The target was shikimate kinase from a Halobacteriovoraceae bacterium.

Target sequence: MNYFLCGFSGAGKSQYLKELRESEQYKNYLFFDLDDYIFSKLHGYSGLGEAIEDKGWEWFRSTEQDCLMELFDKENVWVALGGGTLNNELIKKLKNMNSVKGFWLNTDFETCWGRIEGDSNRPLVKKGKQALRELYLEREPLYKNFEKIFP

Starting binder sequence: MSRAERRRERVFQRIADRFGDSSDPDFLRLAARALRAAGDDVDFDAVTDDDVRELGRAFAELAR

Here is the predicted structure of the unmutated complex.
């Protein structure tokens, strides 16, 4: 069985997977952060932001889906998705895969924002709180397609 | 459109052009809304190419 964790940026998906990796239940599982997996296949970039700047968003979203399907061709994996990985087409595909089950890490917006702000000394990021809240509300219906879990 | 609004729109277009031609609507909406919220606190005439790159990477990180 393969699993994925969805949720907004700053929801704590990486920390949640770290805790699962330490559990007896999933000790024989492999654990991936999808962004880290994508970046691991690249050369000559300091991060995904630089790669998106060079290669474009169409490349990123296409590569994101290809990498996710590649990981789900394995057995016994947990994958943390990016905050924007899901769309309606992908959700339909994932729901038709009997070997894959998804979970939604239901962290509220204020907690997500606190983590995003705390990781940043960027004044423009702080002024974008309302824009991020709007993005959170736009994405939440996509996450609701999967079983809710609490942080 | 006011002079300040035109300057802000120019910065938005530089970010959008640099990160591709708008294939991700979440990135574009986030960037546009964040720049609008920054309003008078930012001297948009003083924005360099390095600033555009840095802002675009920050918005891309948040939109990913």

All structures and binding outcomes here were predicted by computation, and none was measured.

## Mutant 1: A60V, A63K

With A60V and A63K, the binder was predicted to bind far less tightly. Both alanines, in the binder's third helix, had rested against target W57, and A63's backbone had hydrogen-bonded to target R61 and R139. The mutant had no reliable pose. Larger side chains may have crowded this spot, though neither mutation could be singled out.

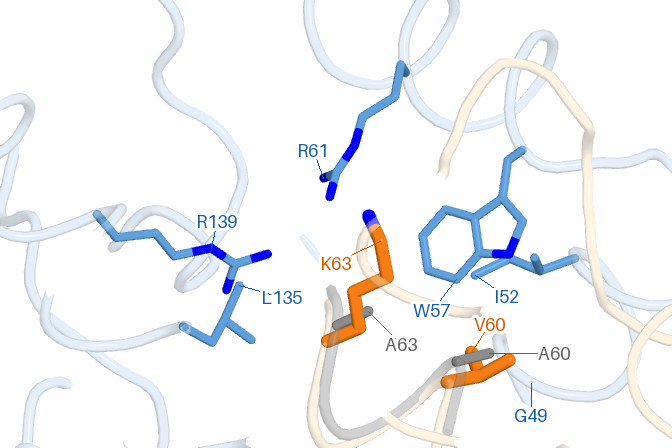
A60V and A63K near target W57, R61 and R139, with old side chains gray, new ones orange and target residues blue. In every panel, a dashed line is a polar contact in that particular model; the description keeps to bonds found in a majority of the models.

## Mutant 2: D26E

The D26E mutant's predicted affinity decreased. In the second helix, glutamate kept aspartate's contact with target L135, its salt bridge to R139 and its proximity to the like-charged E138. Elsewhere, binder D51 gained a salt bridge to target R122, while packing against target E53 and L124 thinned, perhaps reflecting a shifted fit.

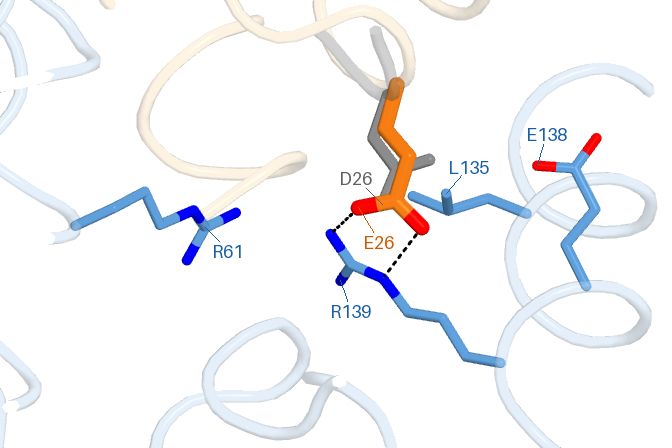
D26E with target L135, E138 and R139.

## Mutant 3: A63E

A63E left the parent sequence as much the better predicted binder. Alanine's contacts with target W57, R61 and R139 gave way to an uncertain pose. Since glutamate fared badly even beside arginines, the problem was plausibly size more than charge.

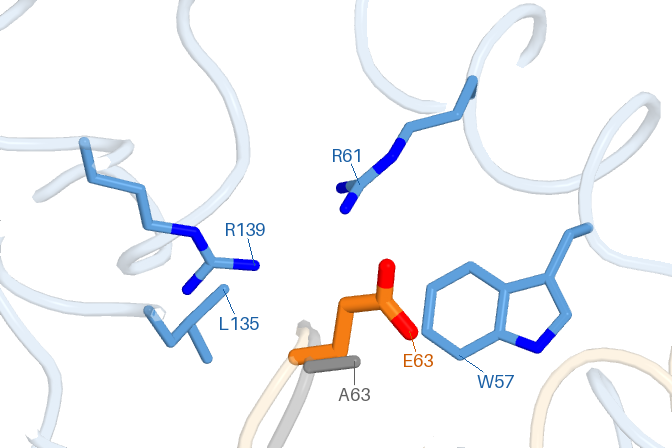
A63E with target W57, R61 and R139.

## Mutant 4: L30M, F59L

With L30M and F59L in place, predicted binding stayed about level. In the second helix, methionine kept leucine's contact with target L132 but lost A131. In the third, the smaller L59 no longer reached target L124. New contacts, including binder A60 with target I52 and binder E61 with target G49, may have compensated. The parent sequence was kept.

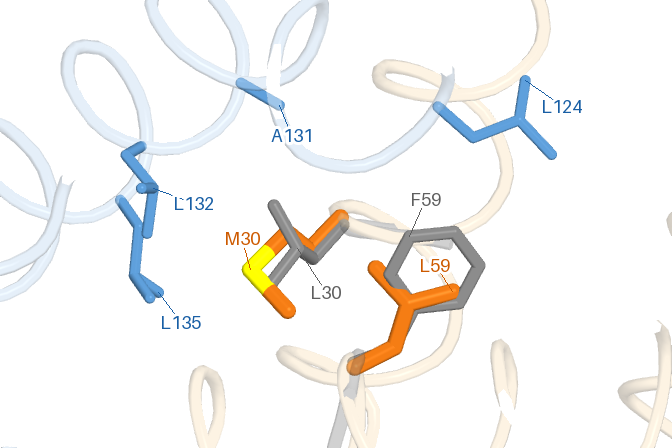
L30M and F59L with target L124, A131 and L132.

## Mutant 5: D26E, D41E

With D26E and D41E, the modelled association deteriorated sharply. Position 26 kept its contacts, and E41, in a binder loop, retained the salt bridge to target K127. Binder L30 lost target L132. The drop exceeded that of D26E alone, suggesting a cost from D41E that the contacts did little to explain.

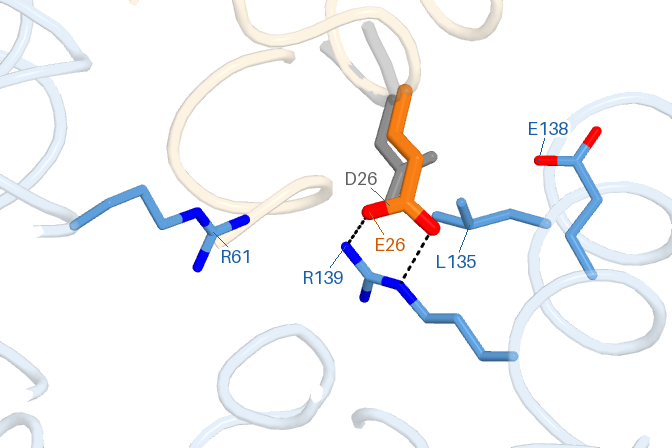
D26E with target L135, E138 and R139.

## Mutant 6: F27K, A63R

The prediction for F27K with A63R was severely impaired binding. Binder F27, in the second helix, and A63 had both lain against target W57, and no dependable pose remained. Lysine removed an aromatic partner for the tryptophan and arginine added bulk at 63, so either could have been responsible.

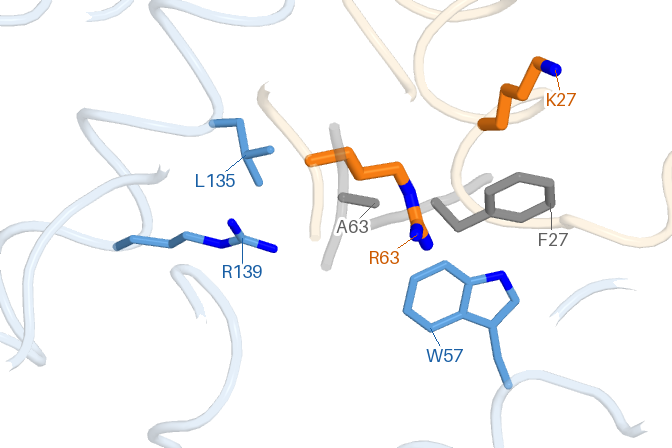
F27K and A63R with target W57, L135 and R139.

## Mutant 7: F12V

With F12V, the binder was predicted to bind more tightly. Neither residue at this first-helix position made lasting contact with the target, so the effect was presumably indirect, perhaps through how the helices settled together. Binder E61 gained hydrogen bonds to the backbone of target L48 and G49, while binder A63 and R64 lost touch with target W57 and I52, respectively. This became the parent sequence.

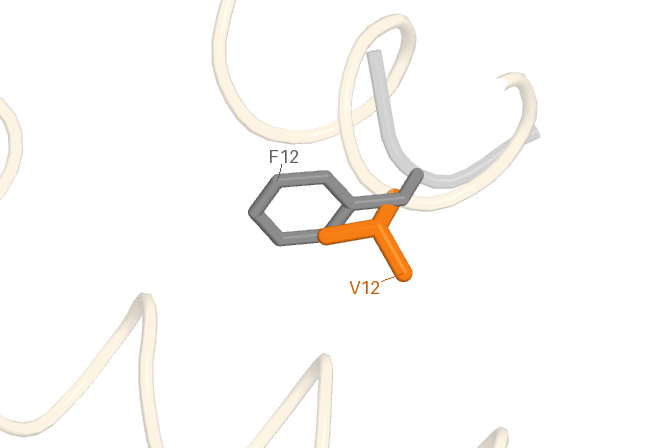
F12V, with no target residue close enough to be drawn.

## Mutant 8: F19L, F27Y

Predicted affinity decreased steeply for the F19L, F27Y mutant. In the first helix, F19 had covered target I52 and E53, whereas leucine reached only E53. Y27 still lay against target W57. Lost hydrophobic coverage or an awkwardly placed hydroxyl could have been the cause.

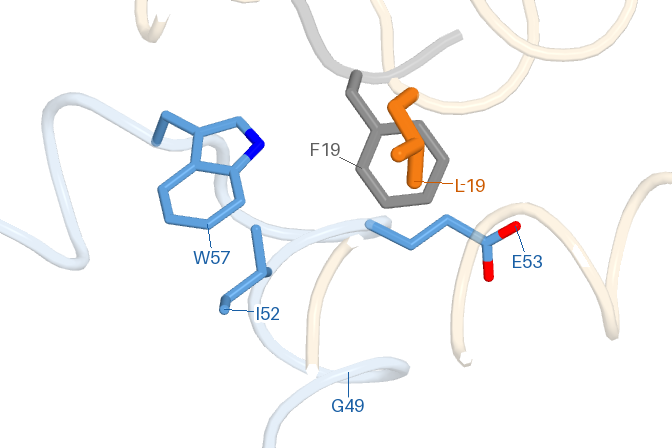
F19L with target I52, E53 and W57.

## Mutant 9: A37S, A58Q

A37S with A58Q fell short of the parent sequence in predicted binding. S37, in the second helix, only grazed target K127, and Q58, in the third, rested against target R122, both as the alanines had. Binder E61 lost its hydrogen bond to target L48, so the added polar groups seemed to bring nothing in return.

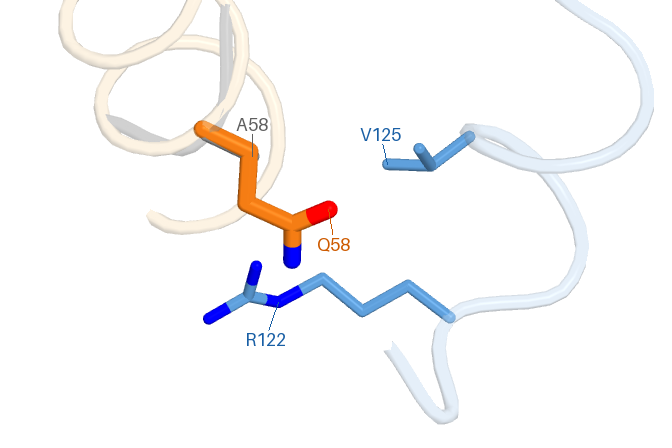
A58Q with target R122 and V125.

## Mutant 10: D41Q, R57Y

With D41Q and R57Y in place, predicted binding fell. Binder D41's salt bridge to target K127 became a hydrogen bond, as did the one from R57, in the third helix, to target E53. Binder E61 also lost target L48 and G49. Neutral groups were probably poorer partners for these charged residues.

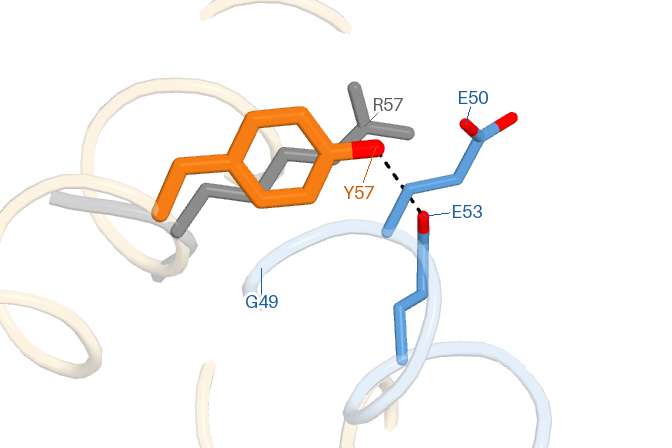
R57Y with target G49, E50 and E53.

## Mutant 11: A34V, E61D

With A34V and E61D, the modelled association improved. In the second helix, A34 had only brushed the target, whereas valine settled against target L124 and G128. The shorter D61, in the third helix, gave up the hydrogen bonds to target L48 and G49. Better hydrophobic filling at 34 was a plausible reason, though it was not tested alone. Both mutations joined the parent sequence.

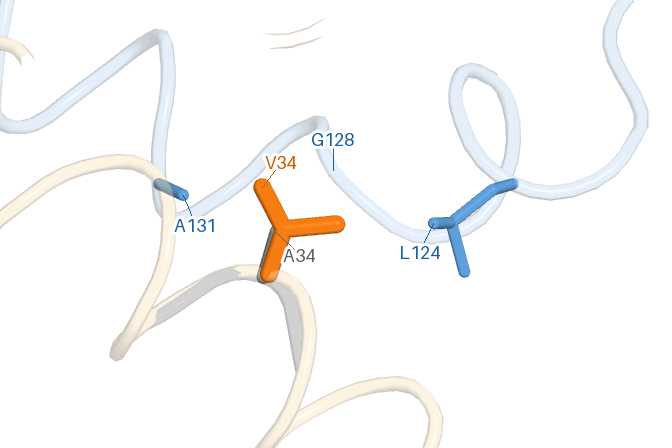
A34V with target L124, G128 and A131.

## Mutant 12: D26R, A37S

The prediction for D26R with A37S was greatly impaired binding. R26 lost aspartate's contact with target L135 and its salt bridge to R139, while S37 again only skimmed target K127. Placing a positive charge near R139 was the likelier cause.

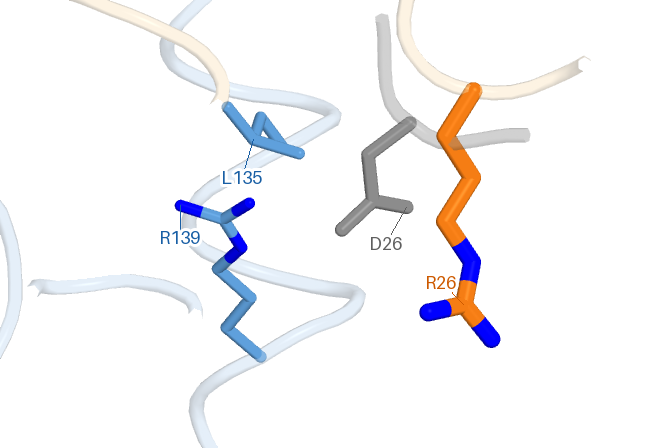
D26R with target L135 and R139.

## Mutant 13: L62E, R64K

With L62E and R64K, the binder was predicted to bind far less tightly, with no trustworthy pose. Binder L62 had touched target L132. The terminal R64 had formed a salt bridge with target D35, lain against L48, W57 and F60, and made a backbone hydrogen bond with G84. Charging a hydrophobic contact or losing arginine's broad, flat tip could each have disrupted this end.

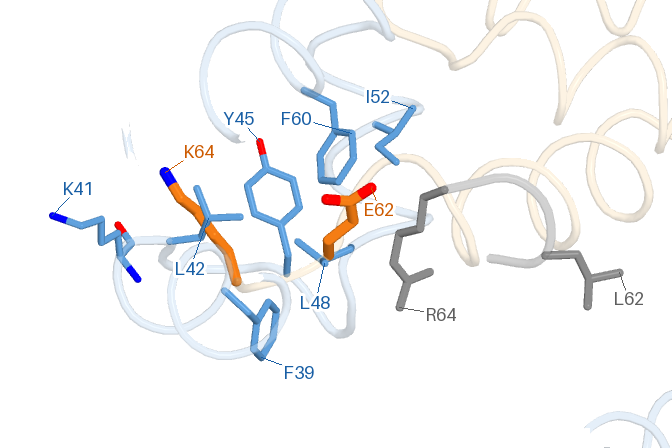
L62E and R64K, laid onto the parent sequence's pose, with target residues including L48, I52 and F60.

## Mutant 14: R53I, A60R

The R53I, A60R mutant's predicted affinity decreased greatly. In the third helix, I53 lost arginine's contact with target E53. R60 kept target W57, reached G49 and I52, and formed a salt bridge with E53. However, binder F19 lost target I52, and binder R57 lost G49 and E50, suggesting that the long side chain displaced its neighbors.

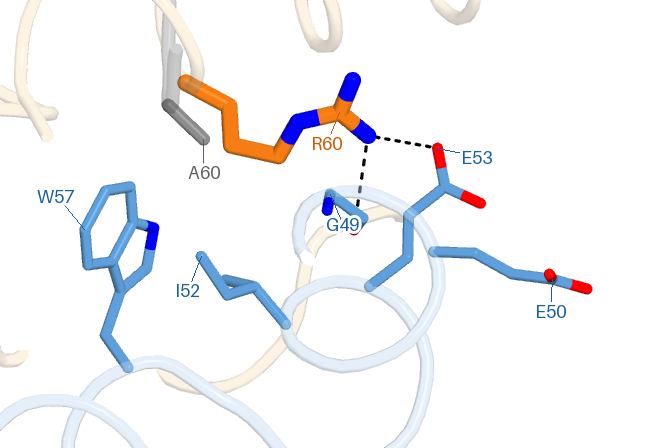
A60R with target G49, I52, E53 and W57.

## Mutant 15: F19Y, A37G

F19Y with A37G left the parent sequence as the better predicted binder. Y19 kept target I52 and E53 and added W57, while G37 lost alanine's faint contact with target K127. Binder R53 also slipped off target E53. Glycine may have loosened the second helix, or the hydroxyl may have fitted poorly.

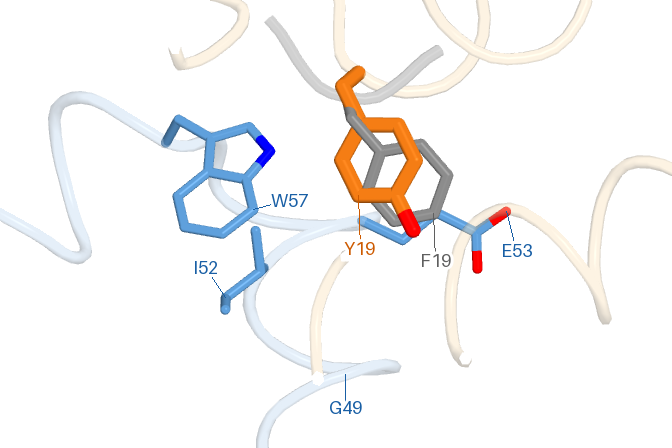
F19Y with target I52, E53 and W57.

## Mutant 16: D21A, D26E

With D21A and D26E in place, predicted binding rose. In the binder's first loop, D21 had made no lasting contact, whereas alanine nestled against target W57. Binder D24 traded its salt bridge with target R61 for a hydrogen bond to W57, and binder A63 regained W57. E26 kept target L135 and R139 and no longer sat close to E138. Since D26E had lowered predicted binding earlier, D21A was the likelier contributor, although the parent sequence had also changed. Both were kept.

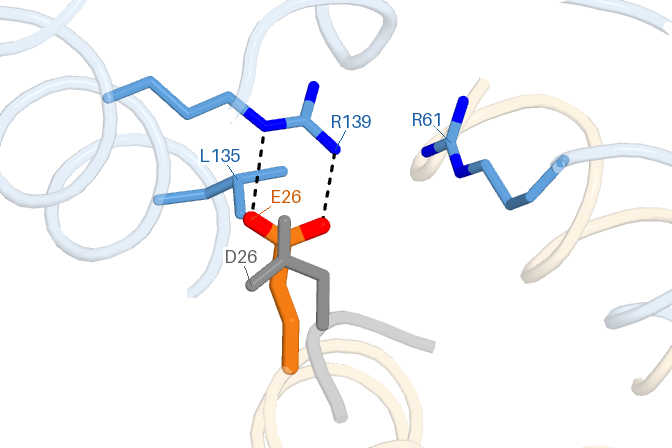
D26E with target R61, L135 and R139.

## The final design

The best design carried F12V, D21A, D26E, A34V and E61D. It had a confidently modelled interface and was predicted to bind far better than the start.

Final sequence: MSRAERRRERVVQRIADRFGASSDPEFLRLAARVLRAAGDDVDFDAVTDDDVRELGRAFADLAR

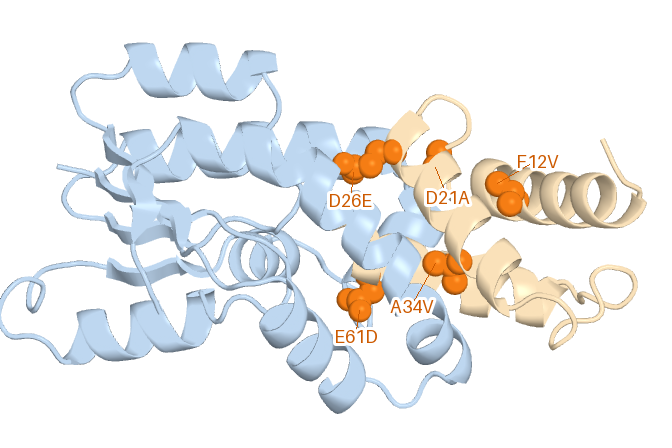
The final complex, with the target pale blue, the binder pale orange and the changed side chains as orange spheres.

The predictions favored surrounding target W57 with the binder's aromatic F27 and small alanines at 21, 60 and 63, with F19 covering target I52. They also favored hydrophobic residues at binder 30, 34, 55 and 62 along the target's L124 to L135 stretch, and a smaller residue at 12, away from the interface.

Favored charges were complementary: binder acids at 26 and 41 for target R139 and K127, arginines at 18, 53 and 57 for E53, at 29 and 33 for E138, and at 64 for D35. The predictions argued most directly against a large side chain at 63. Less certainly, since these changes came in pairs, they argued against bulk at 60, a positive charge at 26, a charge at 62, neutralized salt bridges, and replacing F19, F27 or R64.